# Fitting a nanobody to a mixed polar and hydrophobic surface

When charged, polar and hydrophobic side chains share a patch of helices and loops, a binder has to cover the greasy parts without stranding a charge or a hydrogen-bonding group. That is the problem posed by this target, an inner membrane protein from Enterobacterales, or possibly one domain of it.

Target sequence: MPLIPLREVAGWEHDLHAAMNNIQDEIDLVGESAASIDAYAATDPAECFAVLSEYFFSAPELFAPRFPALWQRFCHFYRQDPLARRRENGLQDEGDRRIVH

Starting nanobody: EVQLVESGGGLVQPGGSLRLSCAASGFTISTYTMAWFRQAPGKEREFVAESISGVPPIYGASVVGRFTMSRDDSKNTVYLQMNSLRAEDTAVYYCAAARELPSDDDFDYWGQGTLVTVSS

All structures here are computed, and the binding outcomes are predictions drawn from them, not measurements. Numbering is sequential along each chain and follows no antibody scheme. Each step mutates the best design so far and is compared with it, beginning with a nanobody that has no reliable pose on the target.

## The CDR2 and CDR3 loops

Would E50I, in CDR2, change how the nanobody binds? Yes, predicted binding is weaker, and E50 stays. Neither version settles into a dependable pose, so contacts cannot explain the difference.

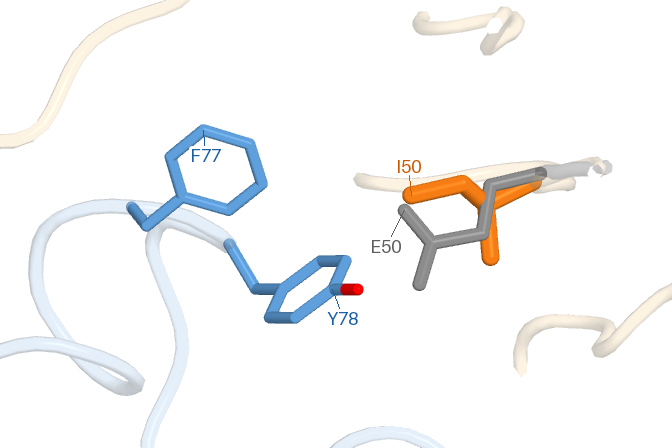
E50I near the target's F77 and Y78, with the old binder laid onto the new pose, the old side chain gray, the new one orange and target residues blue. Only one of the repeated predictions is pictured each time, with dashes for its possible hydrogen bonds; the text follows the consensus of the predictions, so the two can differ.

Is binding lower or higher after S103M, in CDR3? Higher, by prediction, and the mutation is kept. A credible pose emerges, with M103 lying against the target's I4 and P5. Methionine's long, flexible, nonpolar side chain probably covers this hydrophobic stretch as a small, polar serine cannot.

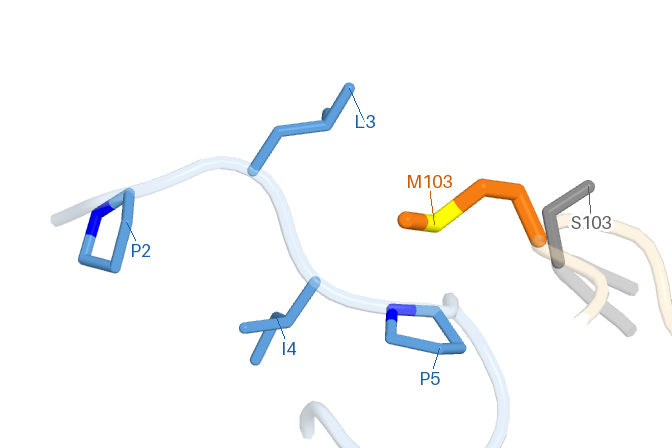
S103M beside the target's P2, L3, I4 and P5.

True or false: V55F, in CDR2, makes a weaker binder. False; predicted binding strengthens, and F55 carries forward. Both residues touch the target's C75, R79 and Q80, but the ring may cover them more fully. Elsewhere, binder A61 gains contact with target A10, while binder I52 and D105 stop packing against target R79 and R7, respectively.

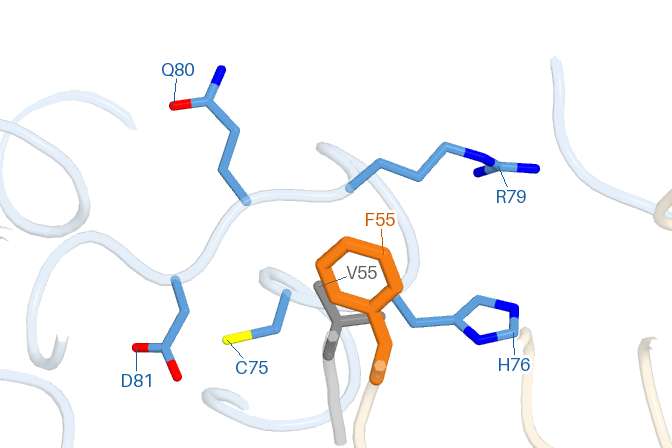
V55F with the target's C75, H76, R79, Q80 and D81.

Would D105E, in CDR3, make any difference? Yes, modelled binding weakens, so D105 remains. The aspartate forms a salt bridge with the target's R7, which glutamate only grazes, although binder I52 regains target R79. The charge is unchanged, so the extra methylene probably misplaces it.

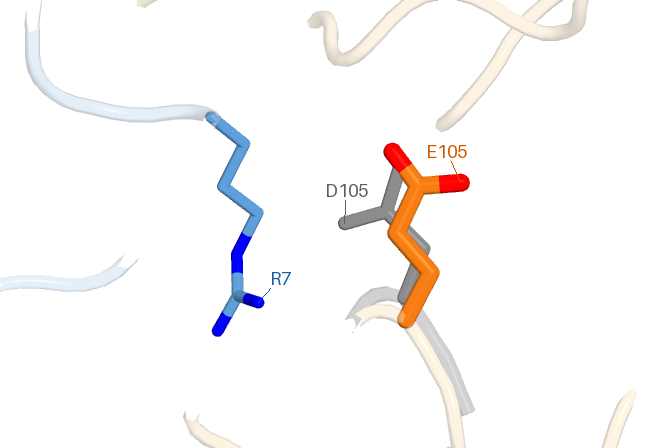
D105E next to the target's R7.

Does F55H lower or raise binding? It lowers predicted binding and is dropped. Histidine keeps the target's R79 and Q80 but loses C75, while binder I52 again picks up R79. A smaller, more polar ring seems less suited to this spot.

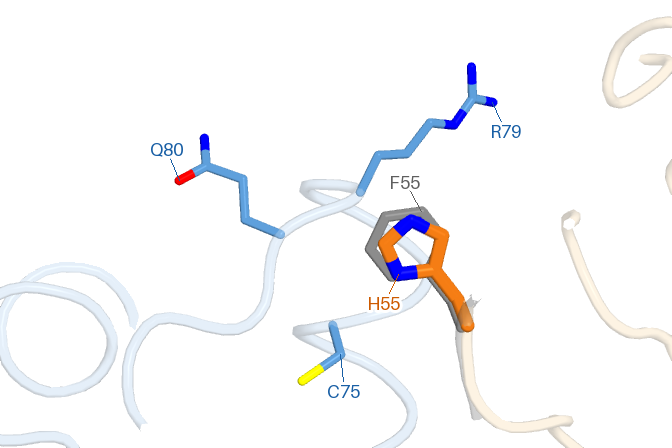
F55H with the target's C75, R79 and Q80.

## Position 103 and the loop prolines

True or false: M103L weakens binding. True in the model, and methionine stays. M103 now spans the target's L3, I4 and P5, whereas leucine reaches only P5, and binder A61 also leaves target A10. Hydrophobicity alone appears insufficient without methionine's reach.

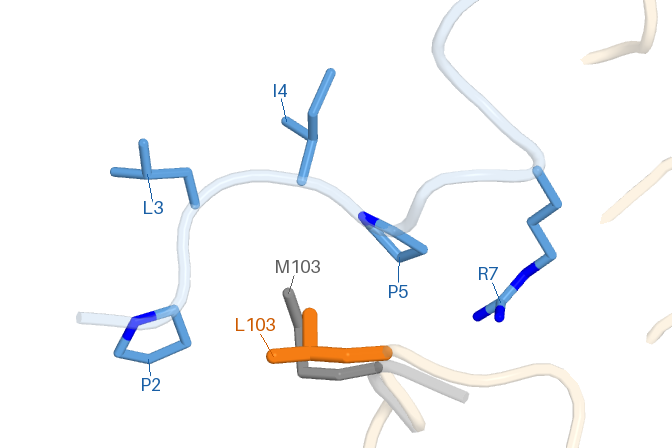
M103L with the target's P2, L3, I4, P5 and R7.

Would P57A, in CDR2, alter binding? No, the prediction is essentially unchanged, and P57 is retained. Either residue merely brushes the target's Q72, which may explain the tolerance. New packing of binder E50 against target E8 brings no evident net benefit.

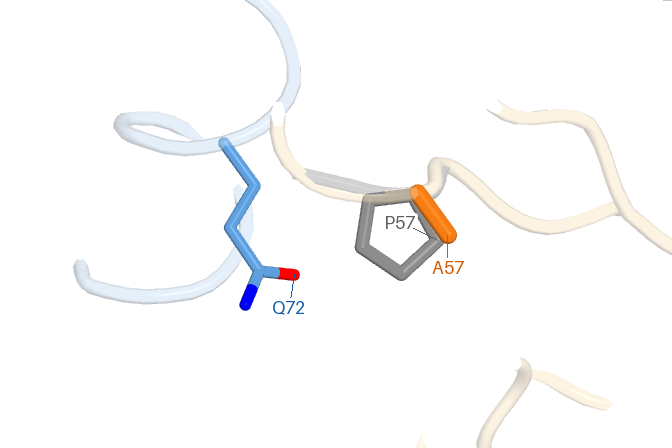
P57A near the target's Q72.

Is binding lower or higher with P102G, in CDR3? Much lower, as computed, so P102 stays. Its backbone hydrogen-bonds to the target's R7, while glycine hardly meets R7 or P5. Binder L101 also loses target P5, and added contacts between binder D105 and R7 do not compensate. Proline's rigidity probably holds the loop in a useful shape.

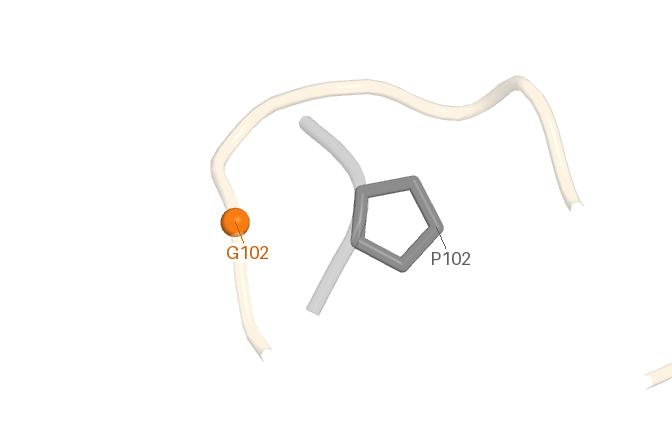
P102G, with the old binder laid onto the new pose and no target residue close enough to draw.

True or false: M103P gives a weaker binder. True, according to the prediction, and it is set aside. Packing across the target's L3, I4 and P5 gives way to glancing contact with P5, L6 and R7, though binder D105 adds packing on R7. Like leucine, proline seems too short for the patch.

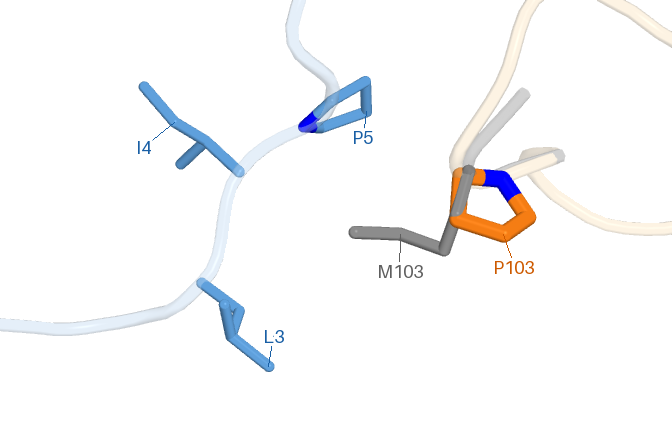
M103P beside the target's L3, I4 and P5.

Would P56N, in CDR2, change binding? Yes, it is predicted to be stronger, and N56 joins the best design so far. Proline rests on the target's Q72 and C75; asparagine keeps Q72 and hydrogen-bonds to H76 through its backbone. Binder I52 and I58 gain packing on target R79 and Q72, respectively, as binder E50 loses H76. Removing the proline ring may let the loop seat better.

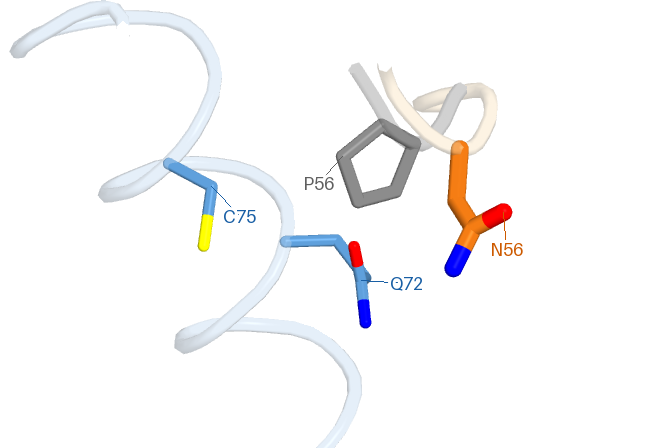
P56N with the target's Q72 and C75.

## Side chains along CDR2 and at position 101

Does binding fall or rise with E50Y? It falls sharply in the prediction, and E50 is kept. The glutamate forms a salt bridge with the target's R7, despite lying near the like-charged target E8. With tyrosine, no reliable pose remains. Isoleucine also fared worse here, suggesting that the charge is worth the nearby repulsion.

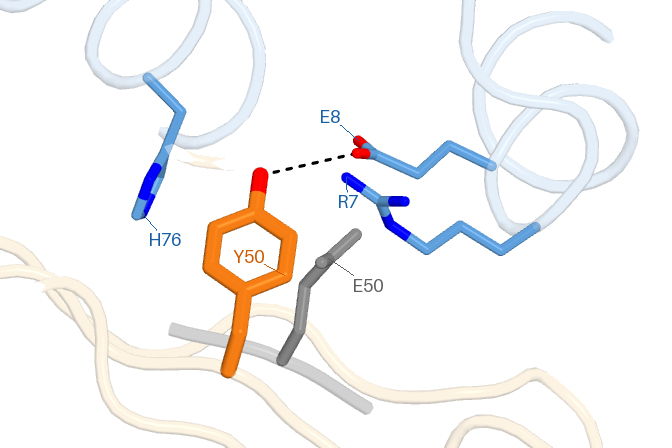
E50Y among the target's R7, E8 and H76.

True or false: I52D weakens binding. True, and the predicted loss is large, so I52 stays. Isoleucine packs against the target's H76 and R79. Aspartate still touches H76, hydrogen-bonds to it and forms a salt bridge with R79. These attractive-looking bonds may not repay the cost of stripping water from a carboxylate and losing nonpolar cover.

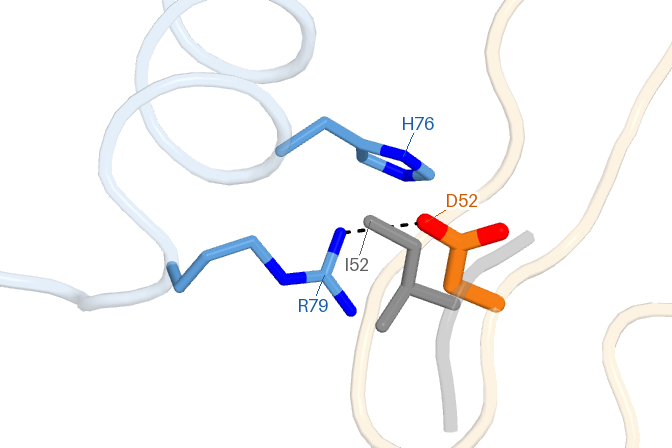
I52D with the target's H76 and R79.

Would L101F, in CDR3, shift binding? No, it is computed to be about the same, and L101 remains. Both side chains rest on the target's P5, so the larger ring apparently finds nothing more to use.

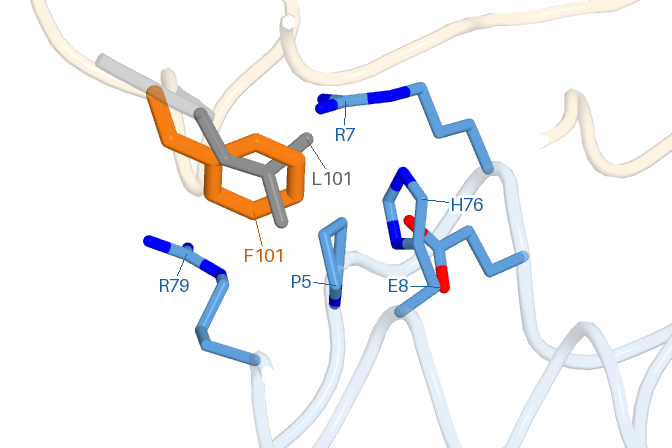
L101F with the target's P5, R7, E8, H76 and R79.

Is binding lower or higher after I58G? Far lower in the model, and the mutation is discarded. I58 nestles among the target's E8, Q72, R73 and H76; with glycine, the pose becomes uncertain. Polar residues have nonpolar surfaces too, and isoleucine probably anchors CDR2 against them.

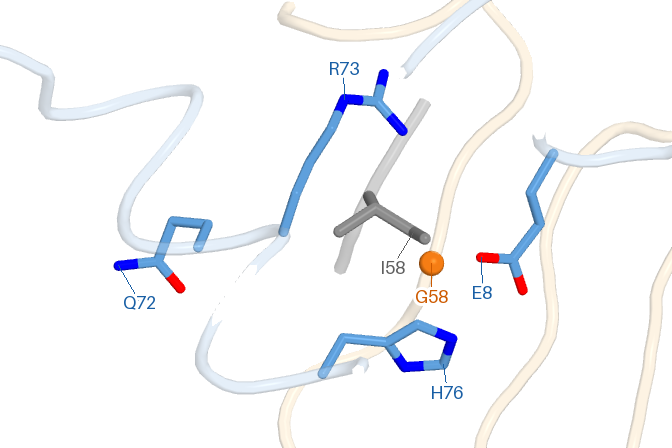
I58G among the target's E8, Q72, R73 and H76.

True or false: F55I makes a weaker binder. True, by prediction, so F55 stays. Isoleucine keeps the target's C75, R79 and Q80 and adds H76, which binder E50 also touches. However, the backbone of binder N56 loses its hydrogen bond to H76. A branched side chain may seat the loop less well than a flat ring.

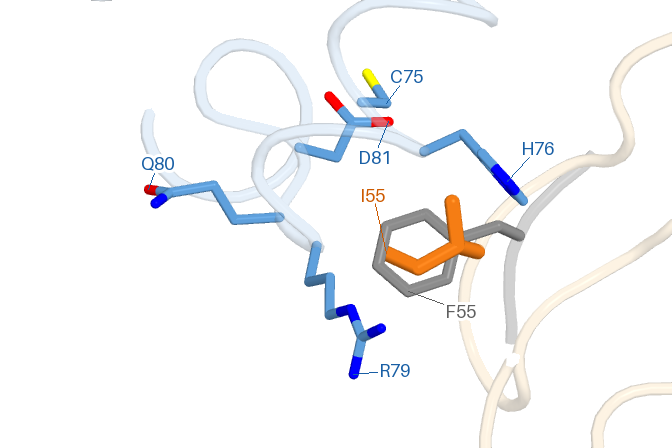
F55I with the target's C75, H76, R79, Q80 and D81.

Would the reversion F55V affect binding? Yes, predicted binding is much weaker, and phenylalanine is retained. Valine touches the target's C75, H76 and Q80 but misses R79. Binder N56 trades its backbone bond to target H76 for a hydrogen bond to Q72, and binder E50 gains H76. Binder I58 and A61 lose target Q72 and A10, respectively. The ring appears to steady contacts well beyond its own.

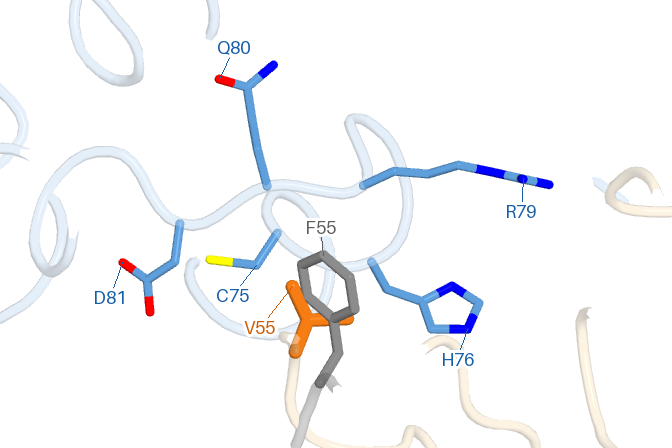
F55V with the target's C75, H76, R79, Q80 and D81.

## Around the target's R7 and H76

Does F107M, in CDR3, lower or raise binding? It lowers modelled binding and is not kept. F107 packs against the target's R7, while methionine makes no lasting target contact. An aromatic face suits arginine's flat, charged end, which may account for the preference.

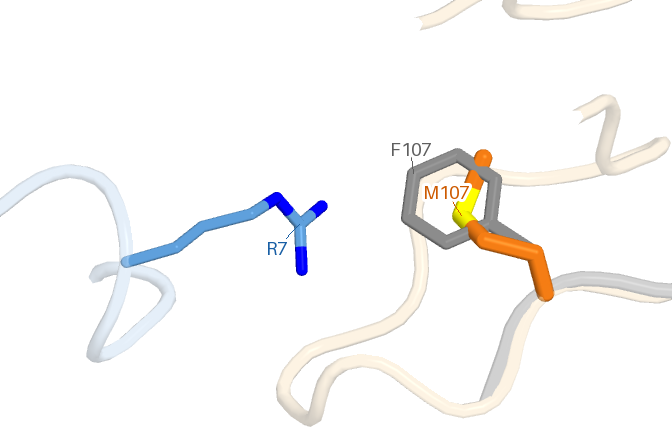
F107M near the target's R7.

True or false: S51R, in CDR2, weakens binding. False; it is predicted to bind more strongly, and R51 carries forward. Serine and arginine both only skim the target's H76, so the contacts leave this gain unexplained.

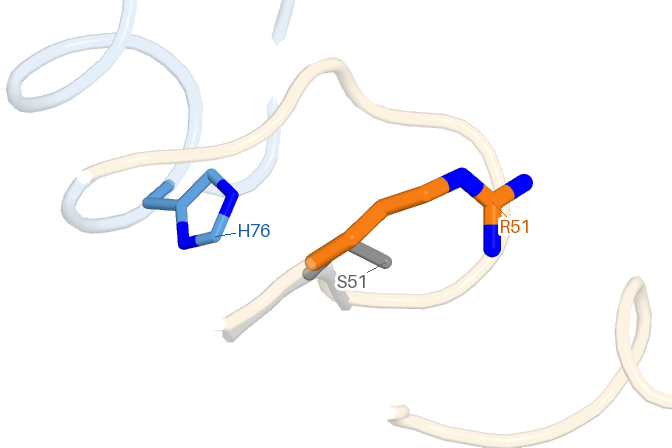
S51R near the target's H76.

Would F107D change binding? Yes, predicted binding drops steeply, and F107 stays. The ring's packing against the target's R7 is lost, and no trustworthy pose remains. Although aspartate could in principle pair with arginine, binder E50 and D105 already supply negative charge to R7, and this position seems to need the ring.

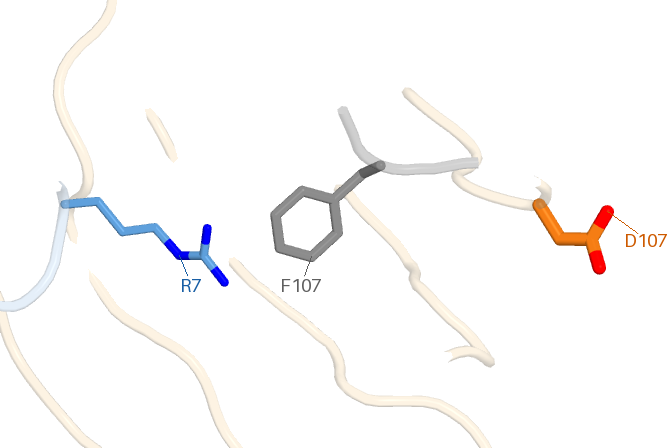
F107D near the target's R7, with the variant laid onto the earlier design's pose.

## What this target wants

The best design overall combines S51R, V55F, P56N and S103M. It is predicted to bind far better than the starting nanobody, with a confidently modelled interface.

Final nanobody: EVQLVESGGGLVQPGGSLRLSCAASGFTISTYTMAWFRQAPGKEREFVAERISGFNPIYGASVVGRFTMSRDDSKNTVYLQMNSLRAEDTAVYYCAAARELPMDDDFDYWGQGTLVTVSS

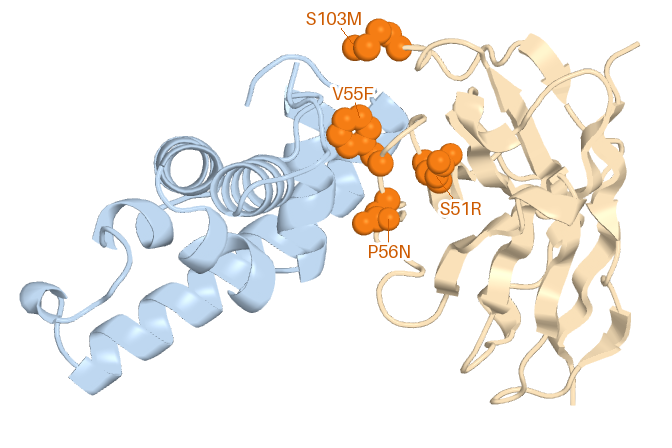
The whole final complex, with the target pale blue, the binder pale orange and side chains that differ from the start as orange spheres.

The predictions favor surrounding the target's R7 with complementary partners. Binder E50 and D105 supply salt bridges, the backbones of P102 and D104 supply hydrogen bonds, and F107 packs against it, along with the untested framework residues F37 and F47. Nearby, the target's L3, I4 and P5 favor a long, flexible, nonpolar side chain at binder position 103.

Against the target's stretch from Q72 to Q80, the models prefer isoleucines at binder positions 52 and 58, phenylalanine at 55 and asparagine at 56. Arginine at 51 helps for reasons that remain unclear, while positions 57 and 101 tolerate the substitutions tried.

The predictions argue against glycine at binder positions 58 or 102, shorter side chains at 103, a longer acid at 105, and giving up the charge at 50 or the phenyl rings at 55 and 107. They also disfavor putting an acid in place of the hydrophobic residues at 52 and 107, even with a target arginine close by.